# Changing a minibinder against KstR

The target is the HTH-type transcriptional repressor KstR from Actinomycetes.

Target sequence: MDSPPTSPTVTTLSEDELSSTAQRERRKRILDATLALASKGGYDAVQMRAVAERADVAVGTLYRYFPSKVHLLVSALAREFEQFEGKRRPLPGDGPSERMHTLLTQITRMMQRDPLLTEAMTRAFMFADASAAAEVDRVGKVMDRVFARAMSDGEPSERDLAIARVISDVWLSNLVAWLTRRASATDVTARLELTVDLLLSDRQ

Starting binder: SISMGAFFAAAMELFAIDDEESFKKKRDEYRKAFEAFMKQYGLSGFELSDDMTLEEMKAVYRQMIEELFKNSPTSQ

Computed backbone of the complex, before any changes:
Amino acid sequence: MDSPPTSPTVTTLSEDELSSTAQRERRKRILDATLALASKGGYDAVQMRAVAERADVAVGTLYRYFPSKVHLLVSALAREFEQFEGKRRPLPGDGPSERMHTLLTQITRMMQRDPLLTEAMTRAFMFADASAAAEVDRVGKVMDRVFARAMSDGEPSERDLAIARVISDVWLSNLVAWLTRRASATDVTARLELTVDLLLSDRQ
Amino acid sequence: SISMGAFFAAAMELFAIDDEESFKKKRDEYRKAFEAFMKQYGLSGFELSDDMTLEEMKAVYRQMIEELFKNSPTSQ
Repeated sequence: MDSPPTSPTVTTLSEDELSSTAQRERRKRILDATLALASKGGYDAVQMRAVAERADVAVGTLYRYFPSKVHLLVSALAREFEQFEGKRRPLPGDGPSERMHTLLTQITRMMQRDPLLTEAMTRAFMFADASAAAEVDRVGKVMDRVFARAMSDGEPSERDLAIARVISDVWLSNLVAWLTRRASATDVTARLELTVDLLLSDRQ
Repeated sequence: SISMGAFFAAAMELFAIDDEESFKKKRDEYRKAFEAFMKQYGLSGFELSDDMTLEEMKAVYRQMIEELFKNSPTSQ
């Protein structure tokens, strides 16, 4: 007798629960394939047919989940940022300024270790149109929370959120300057340090 | 002059516009930002006009950004 349930306490999953699990696994395969192609060959290597092939899904199925390459890459970026946020540990530092310096150093170095992936995701974020607006919003909200919590000892105030938005914008600008070879790694570090010092000078 | 950050902020704003009327109100701003960026960074090969459509302006901004990723003057 090969009956899968052998006790009265075994609960079977519903059709909806199994379908939801299968959909999450397929979505995961698609995003994993996208990140792998981006790491290997940058933005131009991420082509919808190549993603479908690597993820073992039909191209038509891929388009039902992600209507474009830009939408797909921004969705992958959103997942990466959400995972980064979920794994964050308390930042070392005696105050908001030192914690923000540490955070910006950590995320900048993380991005610089994988320049092709960083290039792919950053280009997609910049090319995003109205059809990807929800995914862009996901990324922005994670960035705002991460930066605001680095400089706030409790719940971020409205002012903390506004400052976090400015720091996020300056960080993105410098990341793009580095990716396009208009700024060195040293330039980026210096500009971000100055930004933090100017914006957080009275929060030691 | 125009900073790298100001140019990319203009680009991201432009790409999010989905109607011609909203674009027309700011068409000159986008053209001037693009021309200032070209001049500041010594870039050429782009032609802009006073009557570009929304999609034409998006296309030149996209082309410029793609060129920046391909042909960095500060490579290694």

All structures and binding outcomes here are computed, and none has been checked by experiment.

## Design 1: F15M, R62Y, I65M and T74F

In the starting binder, our first reference, F15 and I65 rest on target M126 and F127, R62 lies against F127, and T74 has no steady partner. This variant is predicted to bind about as tightly as the reference, so it is set aside.

The binder shifts: F74 reaches target P115, L116, E119, W178 and L179, while M15 only grazes the surface. Gains and losses may cancel.

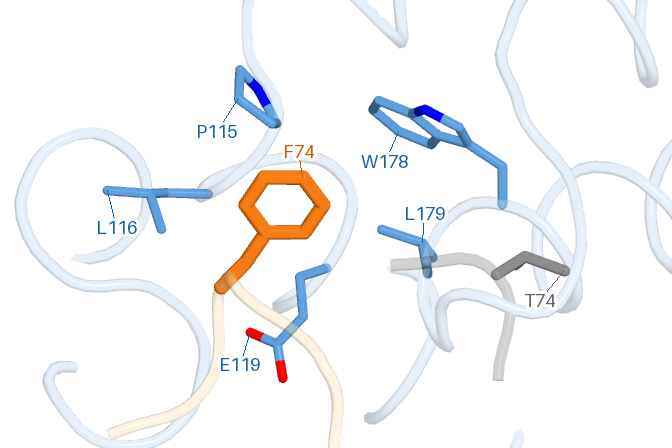
T74F near target P115, L116, E119, W178 and L179, with the old binder overlaid on the new pose (old side chain gray, new orange, target residues blue). These views use one predicted model apiece and draw its polar contacts as dashes; the text counts only contacts that most of the models share.

## Design 2: F69H

Binder F69, on helix 3, sits against target E119, R123, L179 and T180. F69H is modelled as a severely compromised binder and is dropped.

No reliable pose emerges. Histidine is smaller and more polar, so it probably covers this patch less well than a phenyl ring.

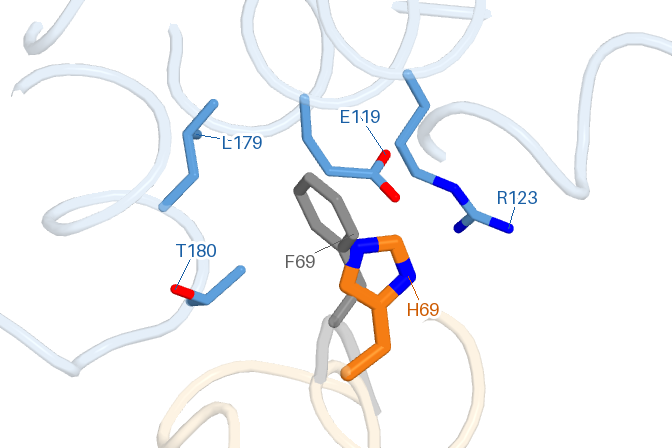
F69H overlaid on the reference pose, beside target E119, R123, L179 and T180.

## Design 3: T74D

Binder T74 lies in a loop, without lasting target contact. The complex bearing T74D is predicted to be no tighter or looser, so threonine stays.

D74 touches target L116, but a carboxylate presumably gains little from a hydrophobic neighbor.

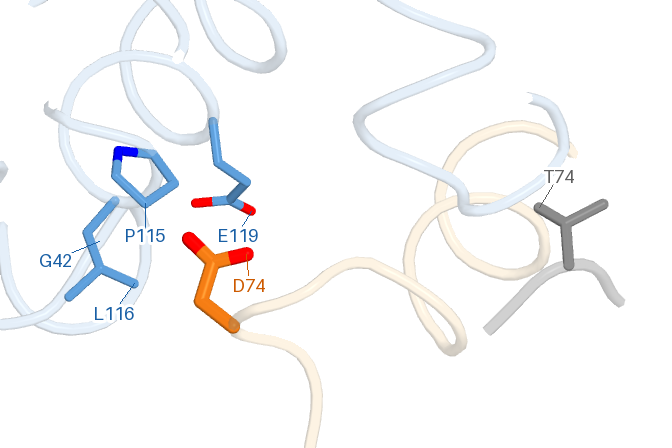
T74D near target G42, P115, L116 and E119, with the old binder overlaid on the new pose.

## Design 4: M12W

Binder M12, on helix 1, nestles against target F125, M126 and L172. With M12W in the sequence, affinity is expected to fall, and methionine is retained.

The variant cannot be placed with confidence. A large, rigid indole may not fit where flexible methionine does.

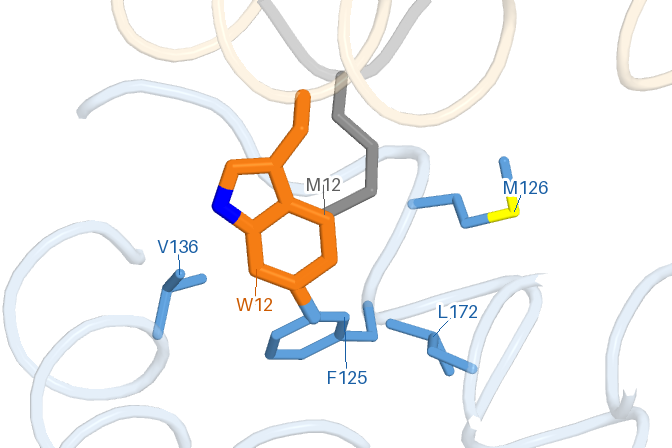
M12W with target F125, M126, V136 and L172.

## Design 5: F8V

Binder F8, also on helix 1, contacts target M126 and V176. The F8V variant is predicted to bind far more tightly and becomes the reference.

Valine keeps both partners and adds target L172. That a smaller side chain reaches more of the site suggests the phenyl ring is too bulky for the helix to seat well.

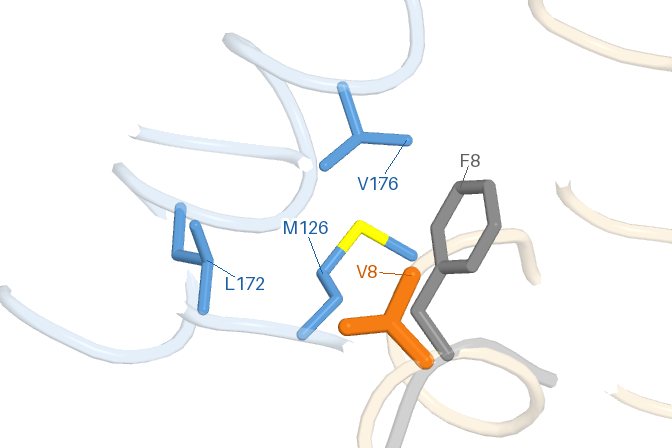
F8V with target M126, L172 and V176.

## Design 6: V8H

Binder V8 makes nonpolar contacts with target M126, L172 and V176. V8H is modelled as an improved binder and is carried forward.

H8 lies against target F125 and M126 and hydrogen-bonds to the F125 backbone. The pose moves, taking binder M4 from target A177 and R182 to M126, L172 and S173. Histidine probably helps by offering a bond that neither valine nor phenylalanine side chains can make.

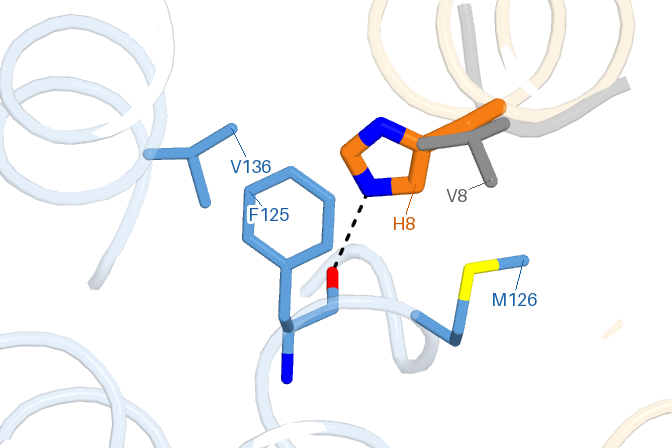
V8H near target F125, M126 and V136, with the old binder overlaid on the new pose.

## Design 7: M4Q, F15L, L68W and F69D

Binder M4 touches target M126, L172, S173 and V176, and F15 meets A128. Binder L68 contacts target V176 and R182, while F69 covers T122, R123, M126, L179 and T180. The new complex is predicted to be far looser, so the reference stands.

There is no dependable pose. A charge at position 69 is a plausible culprit given F69H, but the four changes cannot be separated.

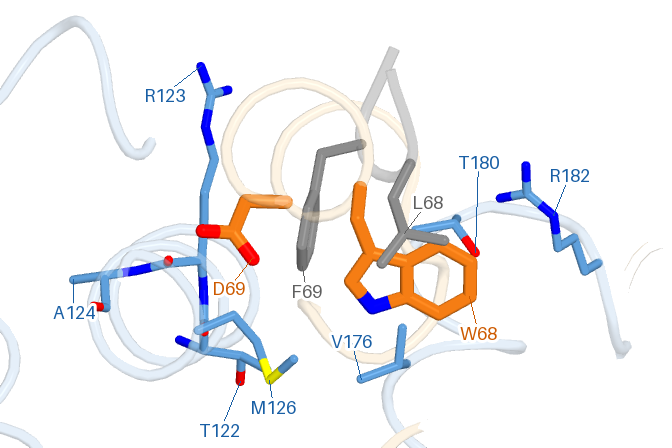
F69D and L68W overlaid on the reference pose, near target T122, R123, M126, V176, T180 and R182.

## Design 8: R62F

Binder R62, on helix 3, leans on target F127. With R62F, predicted affinity is much lower, and the change is discarded.

F62 still meets target F127. Binder M12, F15 and Y61 lose contacts with target V136, A128 and F127 respectively, while binder E66 and L68 gain others. These exchanges do not clearly explain so large a drop.

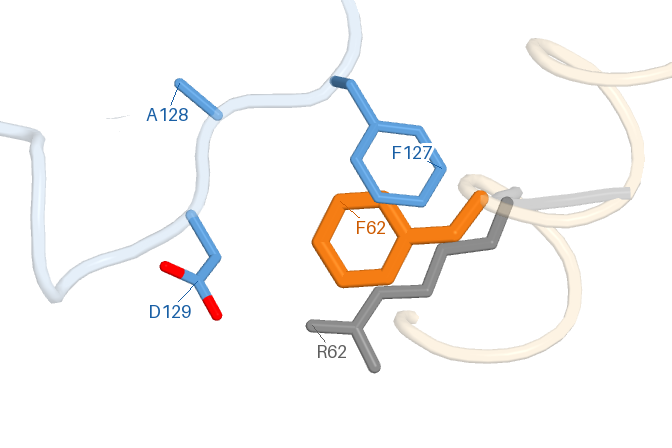
R62F with target F127, A128 and D129.

## Design 9: G5Y, A11M, Y41H and R62M

Binder G5 and A11 just brush target D169 and A128 respectively. Binder Y41 has a backbone hydrogen bond to target R182, and R62 rests on F127. This variant is predicted to bind far less tightly and is not kept.

Its placement is uncertain. Tyrosine in place of glycine could crowd helix 1 against the target, though any of the changes may contribute.

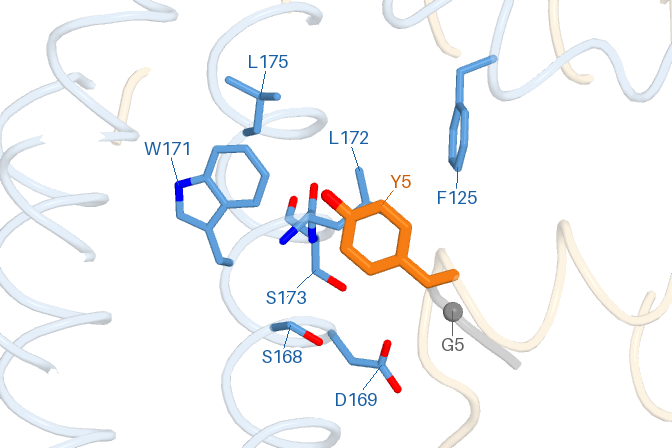
G5Y overlaid on the reference pose, near target F125, S168, D169, L172 and S173.

## Design 10: A9R, R62N, L68F and T74Y

Binder A9 has no steady partner, R62 touches target F127, and L68 contacts target V176 and R182. Binder T74 now meets target G42 and hydrogen-bonds to E119. The variant is modelled as a better binder, and all four changes enter the reference.

R9 forms salt bridges with target D144 and D169, despite the like charge of nearby R165. N62 keeps target F127 and hydrogen-bonds to the A128 backbone. F68 extends to target T180, and Y74 covers target P115, L116, E119 and L179. Binder S3 and the G5 backbone also gain hydrogen bonds to target S173. Charge pairing and broader packing probably both help, but no single change can be credited.

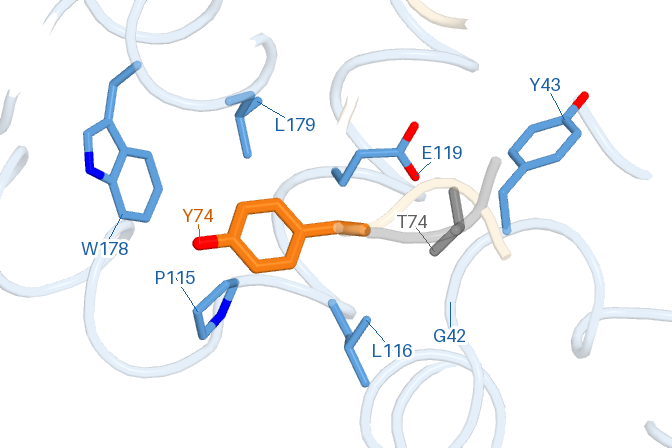
T74Y with target G42, P115, L116, E119 and L179.

## Design 11: S75N

Binder S75, in the tail, hydrogen-bonds to target E119. The complex bearing S75N is predicted to be about as tight, so serine stays.

N75 bonds to target R123 instead, apparently an even trade.

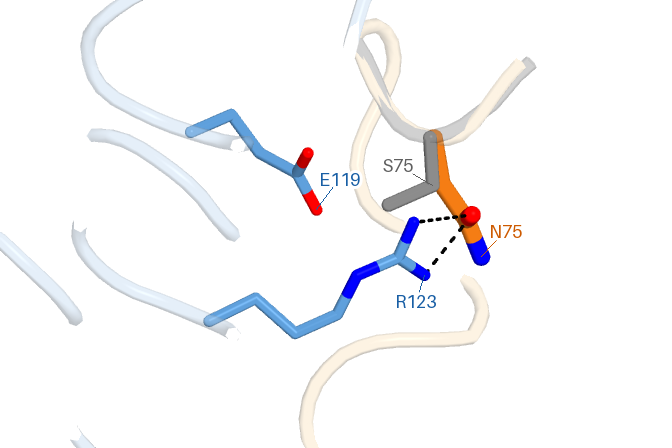
S75N with target E119 and R123.

## Design 12: M4V, F15Y, I65V and Y74F

Binder M4 contacts target M126, S173 and V176, F15 meets A128, and I65 rests on M126 and F127. Binder Y74 covers the patch around target L116. With these changes, affinity is expected to be lower, and none is adopted.

V4 loses target V176 and F74 has no lasting contact, while Y15 and V65 keep their partners. Binder S3 and G5 lose their bonds to target S173, and R9 its bridge to D144. Weaker anchoring at both ends of the chain may be responsible.

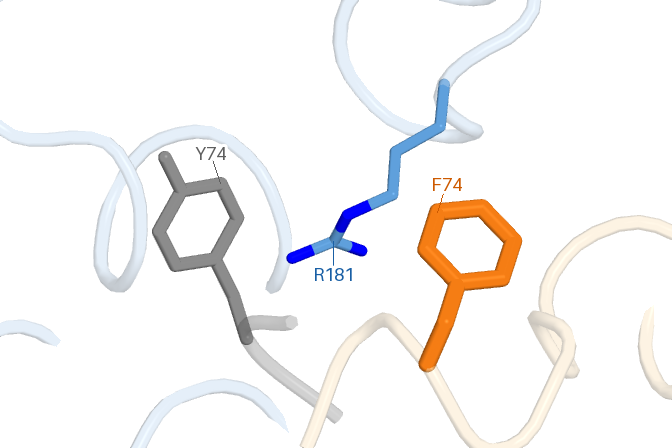
Y74F with target R181, the old binder overlaid on the new pose.

## Design 13: F69Y

Binder F69 now touches target E119, R123, M126, V176 and T180. The F69Y variant is predicted to bind about as tightly, leaving the reference unchanged.

Y69 loses target M126 but hydrogen-bonds to T122 and the R123 backbone. Unlike histidine, tyrosine preserves the six-membered ring, which may be what matters here.

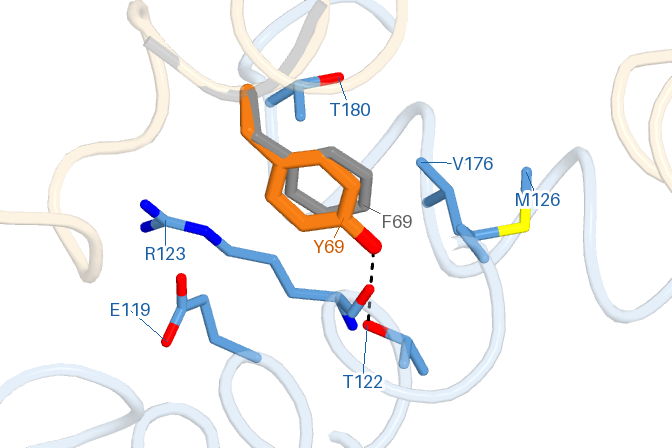
F69Y with target E119, T122, R123, M126, V176 and T180.

## Design 14: G5S, H8F, V60L and N62R

The binder's G5 backbone bonds to target S173, while H8 and N62 bond to the target backbone at F125 and A128. Binder V60 has no steady contact. This variant is modelled as a much poorer binder and is dropped.

All three hydrogen bonds disappear. F8 returns to target M126 and V176, S5 and R62 only skim the surface, and L60 stays uninvolved. The loss fits the earlier evidence against F8 without isolating it.

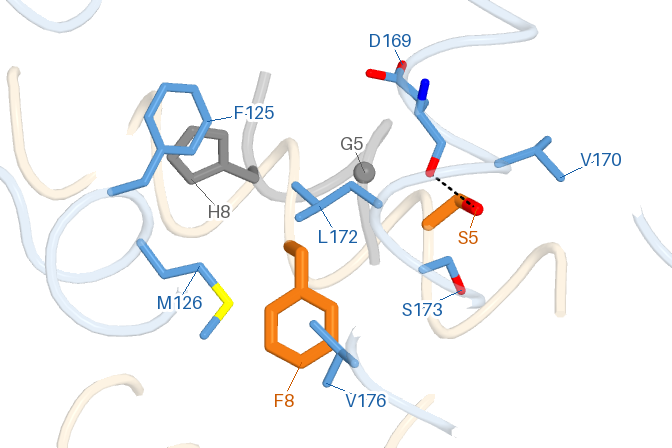
H8F and G5S with target F125, M126, D169, S173 and V176.

## Design 15: G5N, R9V, E66V and S75Q

Binder G5 bonds to target S173, and R9 pairs with D144 and D169. Binder E66 lies on target F127, and S75 bonds to E119. The resulting complex is predicted to be far looser, so the reference holds.

No trustworthy pose is found. Valine cannot form the salt bridges of R9, and asparagine may crowd position 5, but their shares are unknown.

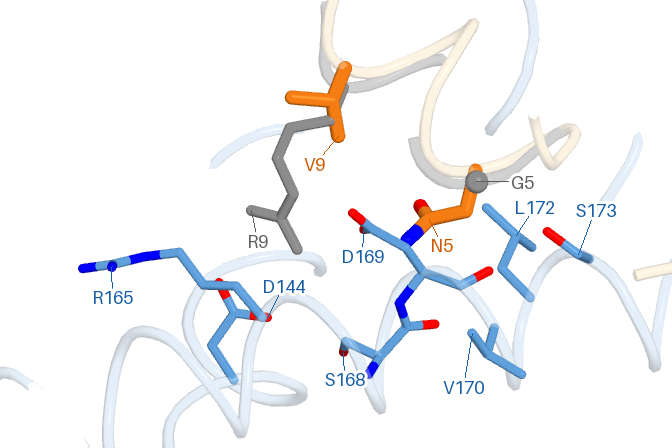
R9V and G5N overlaid on the reference pose, near target D144, R165, D169 and S173.

## Design 16: Y74F

Binder Y74 lies across target P115, L116, E119 and L179. With Y74F alone, predicted affinity is essentially unchanged, and tyrosine stays.

F74 keeps those partners and adds target W178, so the hydroxyl seems dispensable. Y74F by itself is therefore unlikely to explain design 12.

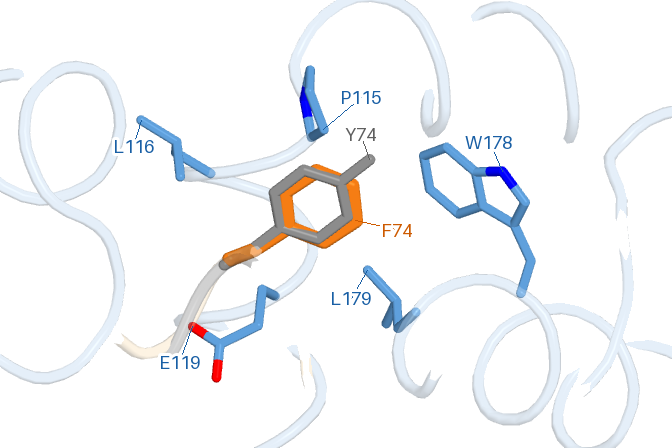
Y74F with target P115, L116, E119, W178 and L179.

## Design 17: G5R, F15D, I65G and Y74F

Binder G5 bonds to target S173, F15 touches A128, I65 sits on M126 and F127, and Y74 covers the L116 patch. This variant is predicted to bind less tightly and is not kept.

In a shifted pose, R5 pairs with target D144 close to R165, D15 bonds to the target A130 backbone, and F74 stays on its patch. G65 hardly reaches the target, and binder residues 3 to 5 lose their bonds to target S173. These losses probably outweigh the new polar contacts.

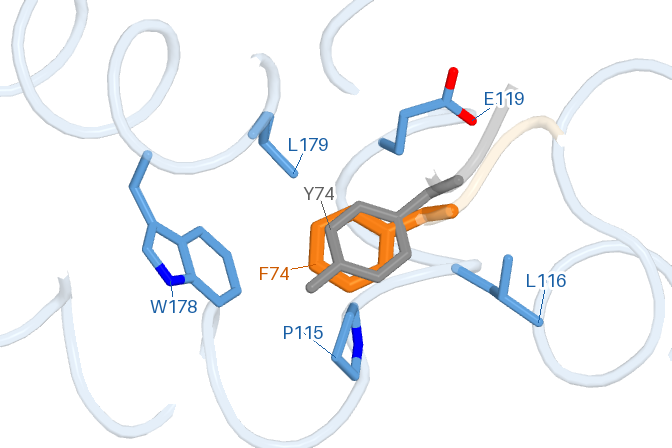
Y74F beside target P115, L116, E119, W178 and L179.

## The resulting binder and what KstR wants

Design 10 is the best overall, predicted to bind far better than the start, with a confidently modelled interface. It carries F8H (by way of valine), A9R, R62N, L68F and T74Y.

Final sequence: SISMGAFHRAAMELFAIDDEESFKKKRDEYRKAFEAFMKQYGLSGFELSDDMTLEEMKAVYNQMIEEFFKNSPYSQ

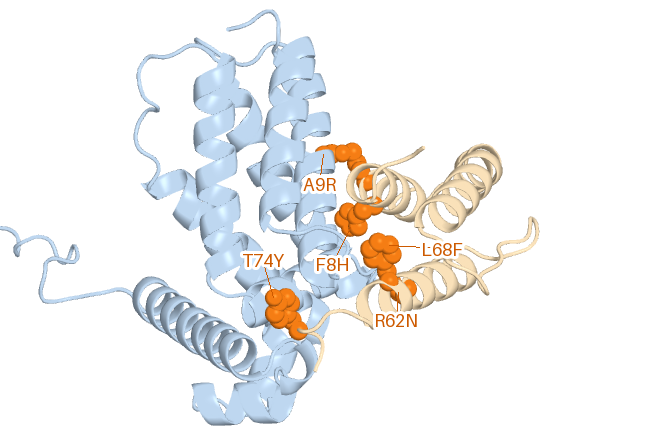
The final complex, with the target pale blue, the binder pale orange and side chains that differ from the start as orange spheres.

On binder helix 1, the predictions favor histidine at 8, bonding to the target F125 backbone, and methionine at 12. They also favor M4 and G5 beside target S173, and R9 facing target D144 and D169, though that evidence comes from combined changes.

On helix 3, they favor phenylalanine or tyrosine at 69. Hydrophobic I65 and F68 and polar N62 complete the contact around target M126 to A128 and V176 to R182, again without being tested singly. In the tail, tyrosine and phenylalanine at 74 serve about equally, as do serine and asparagine at 75.

The predictions argue against phenylalanine at 8 or 62, tryptophan at 12 and histidine at 69. Replacing G5 also calls for caution: every design that does so is predicted to bind more weakly, although each carries other changes too.